Researcher: The target is an SHSP domain-containing protein from Pentapetalae: MDVVESERNYVLTVEVPGVSSKDIRVEVSDQKLTVMGMRRAWKVSAFSNESIMSYHKREITQGPYQITWPLPTNVNKDRVSAEFVEGFLQIIVPKL

The starting nanobody, numbered sequentially along its chain, is: EVQLVESGGGLVQAGGSLRLSCVASGITIEDLSMAWYRQPPGNERDWVATISEILIAYADSVKGRFTVSRDNAKNTLYLQMNSLEPEDTATYYCWDRYNDIWGQGTLVTVSS

In silico complex, binder last:
Amino acid sequence: MDVVESERNYVLTVEVPGVSSKDIRVEVSDQKLTVMGMRRAWKVSAFSNESIMSYHKREITQGPYQITWPLPTNVNKDRVSAEFVEGFLQIIVPKL
Amino acid sequence: EVQLVESGGGLVQAGGSLRLSCVASGITIEDLSMAWYRQPPGNERDWVATISEILIAYADSVKGRFTVSRDNAKNTLYLQMNSLEPEDTATYYCWDRYNDIWGQGTLVTVSS
């Protein structure tokens, strides 16, 4: 996850290739922002009707993930927004 | 023609629970950014909670006690309020962020 500060916003970017909106949630509370979700082996299950016999390589990270960022005190929490942009989750945290 | 109508407010003892509803008409609320605000007597409106497609956010004062949700089939936004305290006494409003439409409010009174 990257966090970039601009004049009016903090912009958080999380790499989430193959993650759908039903597999991810952003929560803001307790002076922190938390991204929670599940990375799935979607492409194997989506393109094959066959059972897996063996793994010859298994290097892609899968399973649940959680990333936490402490919120600065000068943010407008009621105007935080989040959306998917081309395999990234972009979160905009406006400053006061 | 877009209307938001809150209901479910009332008098409750401290430690009690209430569930507020906000029924939308003239707009489909699925995937929209919707919020709950509250206005304590003699004070300004304070943000309570926000829900969108992937975002849920709570004010620190209500975290762990309040839960925002929606039922897209009923076009209704909910606020489940547990462990209520006298400081939660306020008129509660739902808000459609994109159209800047507010409901008329529902009064919640929490007695000690």
């Amino acid at each position: 996850m990257d966090v970039v500060e601009s004049e009016r916003n903090y912009v958080l970017t999380v790499e989430v290739p193959g993650v759908s909106s039903k597999d991810i949630r952003v929560e803001v509370s307790d002076q922190k922002l938390t991204v929670m979700g599940m990375r799935r082996a979607w492409k194997v299950s989506a393109f094959s009707n066959e059972s897996i016999m063996s793994y010859h390589k298994r290097e892609i990270t899968q399973g649940p993930y959680q990333i936490t960022w402490p919120l600065p005190t000068n943010v407008n929490k009621d105007r935080v927004s989040a959306e998917f942009v081309e395999g990234f989750l972009q979160i905009i945290v406006p400053k006061l | 023609e877009v209307q938001l109508v809150e209901s479910g407010g009332g008098l409750v003892q401290a430690g009690g629970s209430l569930r507020l509803s906000c029924v939308a008409s003239g707009i489909t609320i699925e995937d929209l950014s919707m919020a709950w605000y509250r206005q304590p007597p003699g004070n300004e409106r304070d943000w309570v909670a926000t829900i969108s497609e992937i975002l849920i956010a709570y004010a620190d004062s209500v975290k762990g006690r309040f839960t925002v949700s929606r039922d897209n089939a009923k076009n209704t936004l909910y606020l489940q309020m547990n462990s209520l305290e006298p400081e939660d006494t306020a008129t509660y409003y739902c808000w459609d962020r994109y159209n800047d439409i507010w409901g008329q409010g529902t009064l919640v009174t929490v007695s000690s």

Modeller: All structures and outcomes here are a structural model's predictions, plausible but not verified by measurement.

Researcher: What does T to I at binder position 50, in CDR2, do?

Modeller: Predicted affinity decreases. T50 only grazes the target's D78, and with isoleucine the binder has no reliable placement. A hydroxyl may suit that acidic neighbour better than a hydrocarbon does.

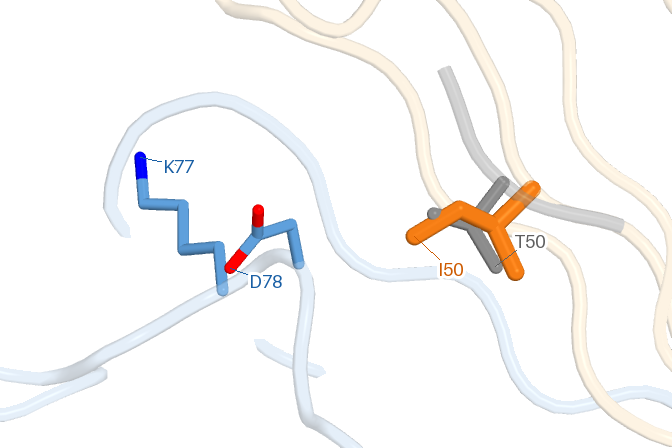
T to I at position 50, with the old side chain gray, the new one orange and target residues K77 and D78 blue. In every panel, a dashed line is a polar contact in that particular model; the discussion ignores those that don't recur across predictions.

Researcher: And L to D at position 55, in the same loop?

Modeller: The modelled interaction gets weaker. L55 rests against the target's V26 and V80, while the aspartate variant cannot be placed with confidence. Burying a charge between those valines is probably costly.

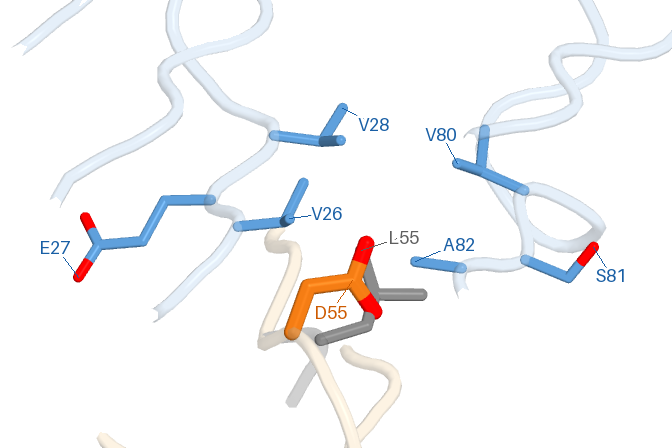
L to D at position 55, overlaid on the earlier pose near target V26 and V80.

Researcher: What about T to A at position 50?

Modeller: Computed binding goes down, so the starting sequence remains the working design. The pose is again uncertain. Both a larger and a smaller nonpolar residue fall short, suggesting that threonine's hydroxyl matters beside target D78.

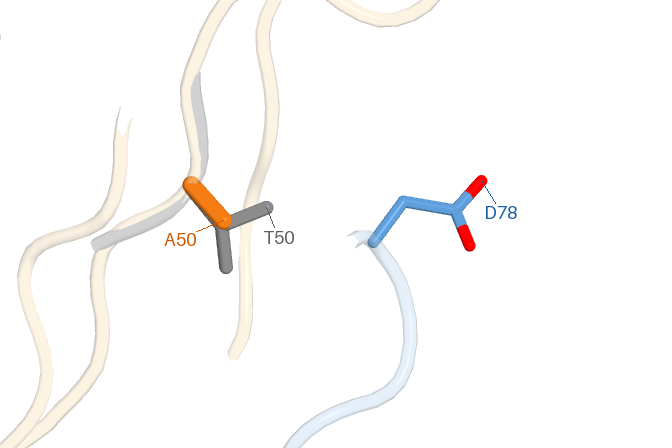
T to A at position 50, overlaid on the earlier pose beside target D78.

Researcher: The next step pairs I to N at position 56, in CDR2, with Y to T at position 98, in CDR3.

Modeller: Predicted affinity increases, and both enter the working design. Where I56 leaned on target R25, asparagine hydrogen-bonds to it, keeping the backbone pairing with target V26 and V28. The backbone of binder E53 also gains a bond to R25. Position 98 has no lasting contact either way, so N56 is the likelier contributor, though neither substitution is isolated.

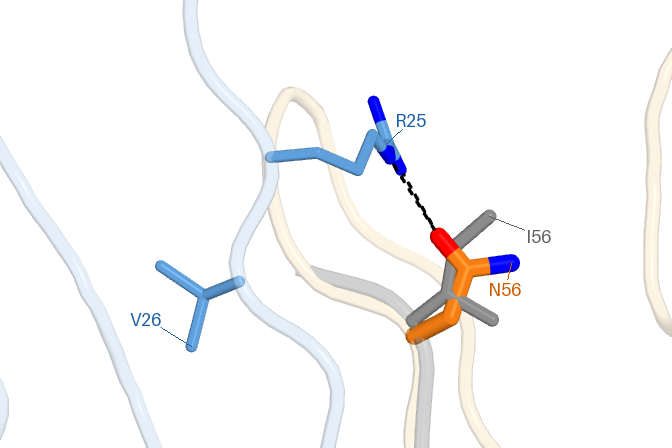
I to N at position 56, with target R25 and V26.

Researcher: How does L to V at position 55 fare?

Modeller: The modelled interaction gets stronger, and V55 is kept. Valine retains leucine's contacts with target V26 and V80, adds S81, and bonds to R25 through its backbone. Binder I54 also picks up target I24 and R25. A compact, beta-branched residue favors an extended backbone, which may help CDR2 lie along the target's strand.

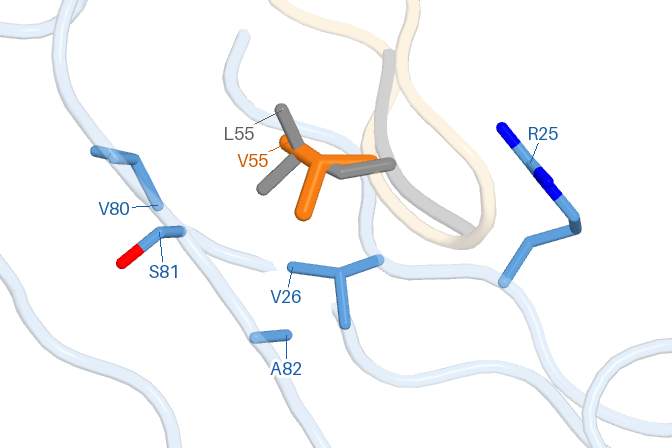
L to V at position 55, among target R25, V26, V80 and S81.

Researcher: Then V to Q at position 55?

Modeller: Computed binding goes down sharply. Valine's fit against target V26, V80 and S81 gives way to an uncertain pose. Together with the aspartate result, this suggests a site poorly suited to polar side chains.

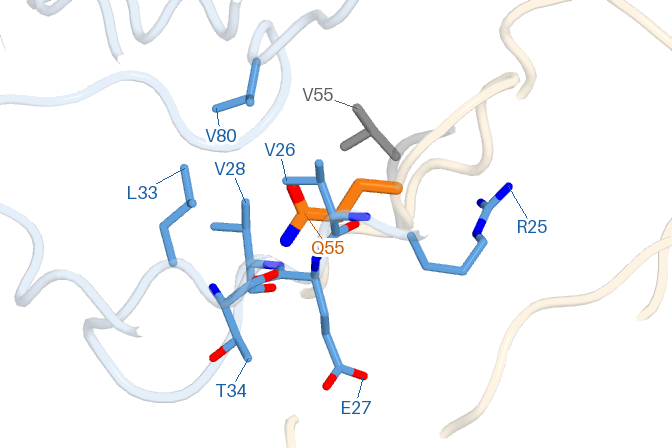
V to Q at position 55, overlaid on the earlier pose near target R25, V26 and V80.

Researcher: Over in CDR3, what comes of R to S at position 97?

Modeller: Predicted affinity decreases. Arginine forms a salt bridge with target D78 and bonds to its backbone, whereas serine makes no persistent contact. Binder W47 and T50 lose their hydrogen bonds to D78 as well. That network apparently outweighs any repulsion between R97 and the target's nearby R79.

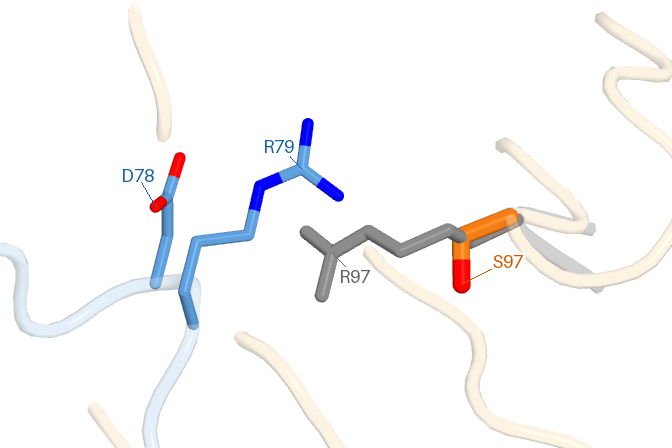
R to S at position 97, with target D78 and R79.

Researcher: Back in CDR2, what about Y to S at position 58?

Modeller: The modelled interaction gets much weaker. Serine keeps the backbone pairing with target V28 but loses the ring's contacts with E27 and S29. Binder residues 52 to 54 also lose their backbone bonds to target R25, so the loop seems to loosen beyond the substitution.

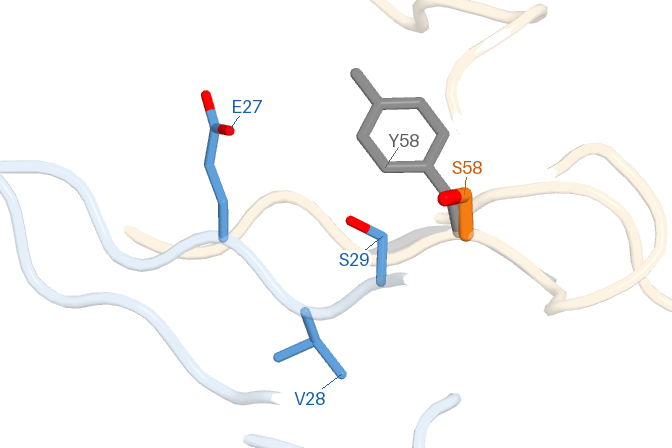
Y to S at position 58, alongside target E27, V28 and S29.

Researcher: And I to Y at position 54, also in CDR2?

Modeller: Computed binding goes up, and Y54 joins the working design. Tyrosine keeps contact with target S21, A82 and F84, adds E83, and preserves the backbone pairing with V26. It gives up target I24 and R25, and binder E53 lets go of S21. The broad ring may cover this patch better, but the contacts alone don't settle why it helps.

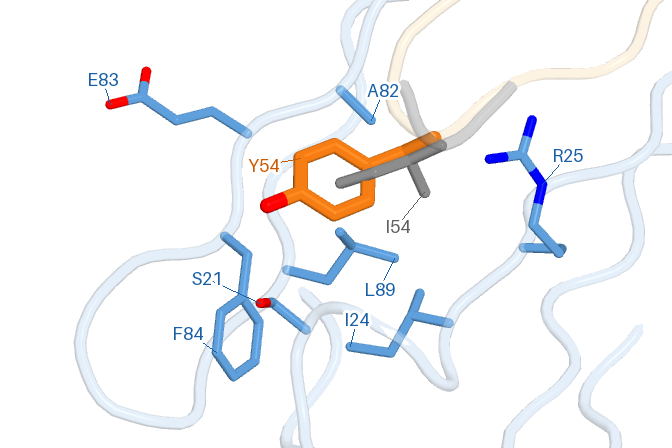
I to Y at position 54, with target S21, A82, E83 and F84.

Researcher: Suppose we combine Y to I at position 54, V to L at position 55 and N to I at position 56.

Modeller: There is a large decrease in predicted affinity. Restoring the starting CDR2 preserves the backbone pairing, but binder positions 52, 55 and 56 lose their bonds to target R25, and W47 and T50 lose theirs to target D78. Gains elsewhere, including a salt bridge from binder K63 to target D30, evidently don't compensate.

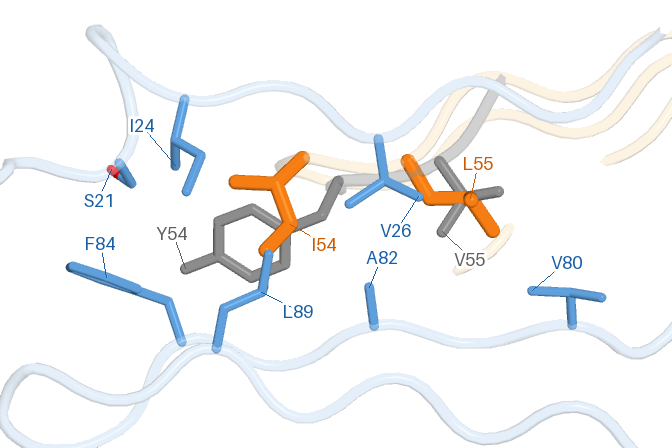
Y to I at position 54 and V to L at position 55, with target S21, V26, V80 and F84.

Researcher: What does Y to W at position 58 do?

Modeller: It makes the modelled interaction weaker. Tryptophan touches target E27 and pairs with the V28 backbone, just as tyrosine does. Binder D60 gains a bond to the backbone of target D30, but this brings their negative charges close, a possible cost. The contacts offer no firmer explanation.

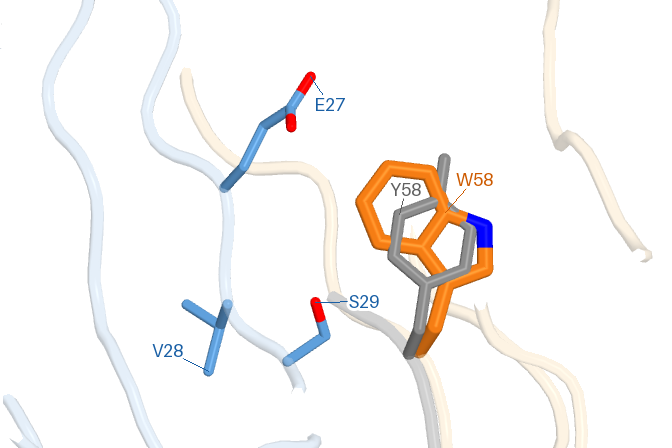
Y to W at position 58, beside target E27, V28 and S29.

Researcher: How about S to T at position 33, in CDR1, with E to Y at position 53, in CDR2?

Modeller: Computed binding is about the same, so neither is adopted at this step. Position 33 has no stable contact before or after, and position 53 bonds to target R25 through its backbone with either side chain. Binder Y54 gains contact with target I24, without evident benefit.

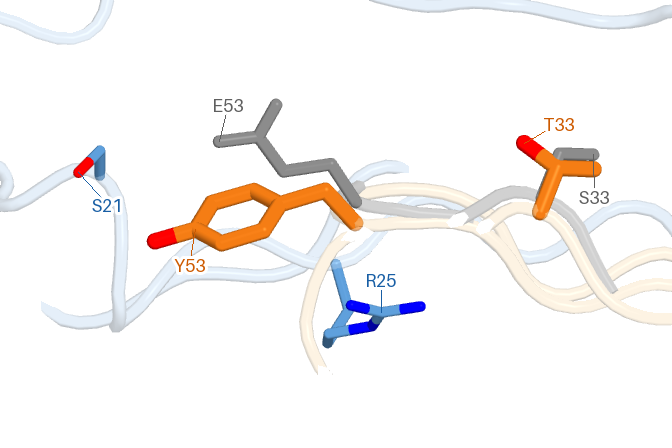
E to Y at position 53 and S to T at position 33, with target S21 and R25.

Researcher: Next come T to L at position 50, E to L at position 53 and V to I at position 55.

Modeller: Predicted affinity decreases steeply. L50 touches target D78 but cannot replace threonine's hydrogen bond, and D78 also loses its bond to binder W47 and salt bridge to R97. L53 keeps the backbone bond to target R25, while I55 keeps valine's contacts and adds target A82. I suspect the disruption around D78, though the substitutions aren't separated.

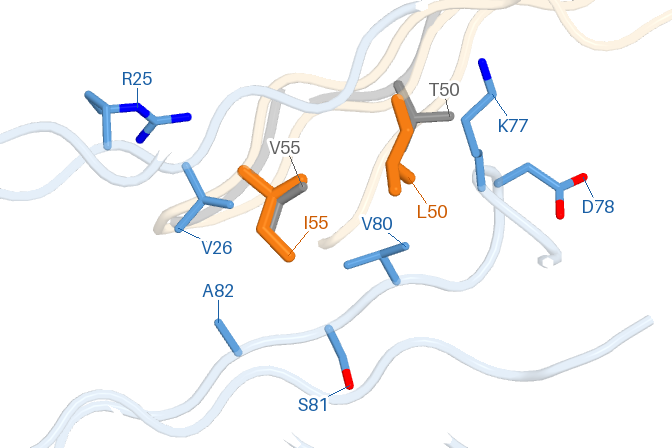
V to I at position 55 and T to L at position 50, with target V26, D78, V80 and A82.

Researcher: What of S to H at position 52, Y to Q at position 54 and V to L at position 55, all in CDR2?

Modeller: Computed binding goes down a long way. Beforehand, these positions hold target R25 and cover V26, V80, A82 and F84; afterwards, no dependable pose emerges. Leucine already trails valine at 55, and losing the ring at 54 may hurt, but each one's share is unknown.

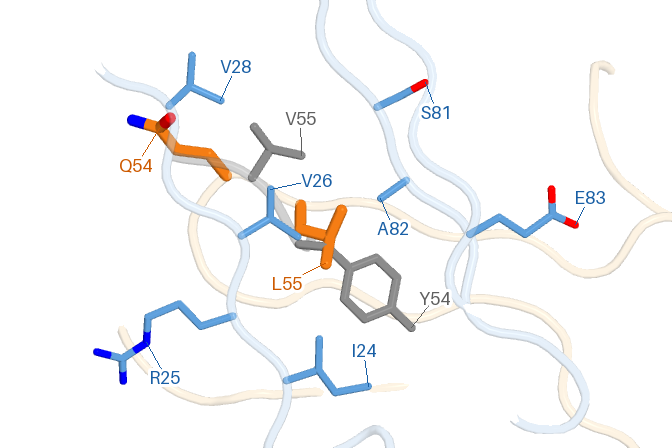
V to L at position 55 and Y to Q at position 54, with target R25, V26 and A82.

Researcher: And A to L at position 57, in CDR2, with R to L at position 97?

Modeller: The modelled interaction gets far weaker, and the binder's placement becomes uncertain. A57 sits against target V28, where leucine might be too bulky, and L97 cannot form arginine's salt bridge with target D78. Either or both could be responsible.

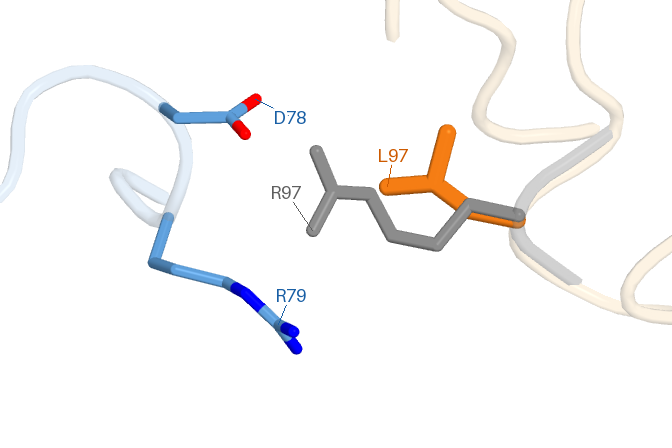
R to L at position 97, overlaid on the earlier pose near target D78 and R79.

Researcher: What happens with S to K at position 52 and Y to K at position 58?

Modeller: Predicted affinity decreases. K52 keeps its backbone bond to target R25 and reaches the backbone of V80, but binder E53 loses its bond to R25. K58 still pairs with target V28 and trades contact with E27 for S29. Added positive charge may be unwelcome near the target's R25 and K77.

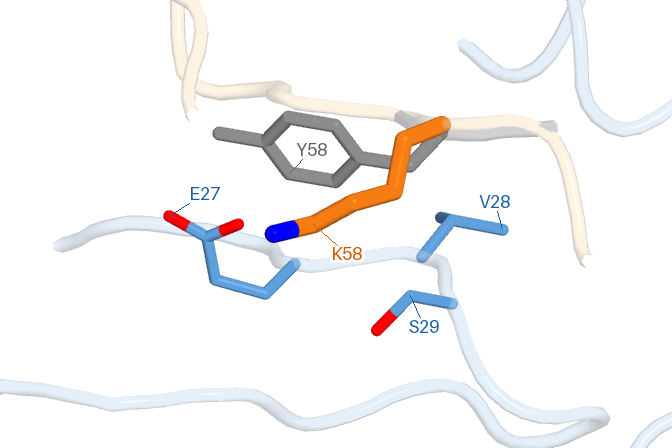
Y to K at position 58, with target E27, V28 and S29.

Researcher: And S to T at position 33, E to Y at position 53 and Y to D at position 58?

Modeller: Computed binding goes up, and all three are kept. The first two made little difference earlier, which points to D58, at least in this background. Aspartate gives up tyrosine's contact with target E27 but keeps the V28 pairing, hydrogen-bonds to S29, and engages K77 through a backbone bond and a salt bridge. Serine, tryptophan and lysine cannot offer that charge pairing. Binder Y54 gains target I24 and R25, while framework Y37 loses its bond to target D78.

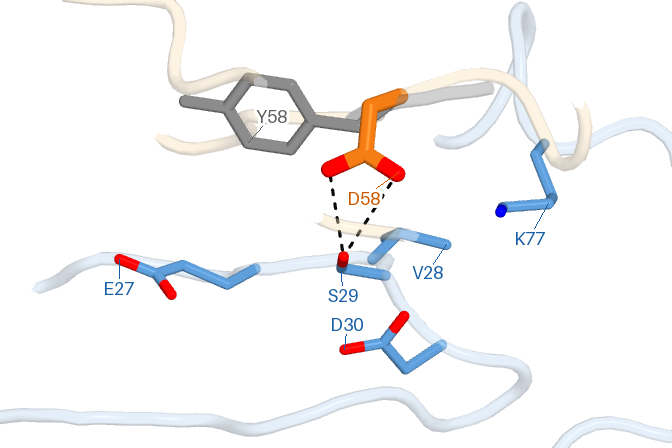
Y to D at position 58, with target E27, V28, S29 and K77.

Researcher: Which design comes out best overall?

Modeller: That last one, with predicted affinity far above the start. It carries T33, Y53, Y54, V55, N56, D58 and T98: EVQLVESGGGLVQAGGSLRLSCVASGITIEDLTMAWYRQPPGNERDWVATISYYVNADADSVKGRFTVSRDNAKNTLYLQMNSLEPEDTATYYCWDRTNDIWGQGTLVTVSS

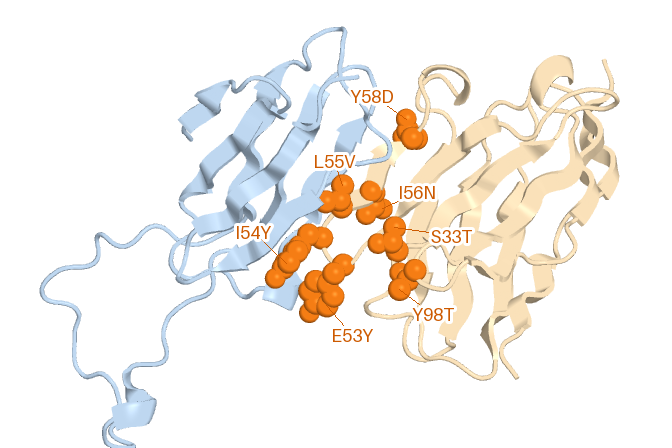
The whole final complex, with the target pale blue, the binder pale orange and side chains that differ from the start as orange spheres.

Researcher: So what does this target want from a binder?

Modeller: The predictions favor a CDR2 that pairs backbone to backbone with target V26 and V28 and offers hydrogen bonds to R25. Along that stretch they favor an aromatic tyrosine at 54, a compact hydrophobic valine at 55, probably a polar asparagine at 56 and a small residue at 57, and aspartate at 58 for target K77, which framework D60 also engages. Around target D78, they favor keeping the binder's W47, the hydroxyl of T50 and the positive charge of R97.

They disfavor nonpolar replacements at 50, polar residues at 55, removing the arginine at 97, and serine, tryptophan or possibly lysine at 58.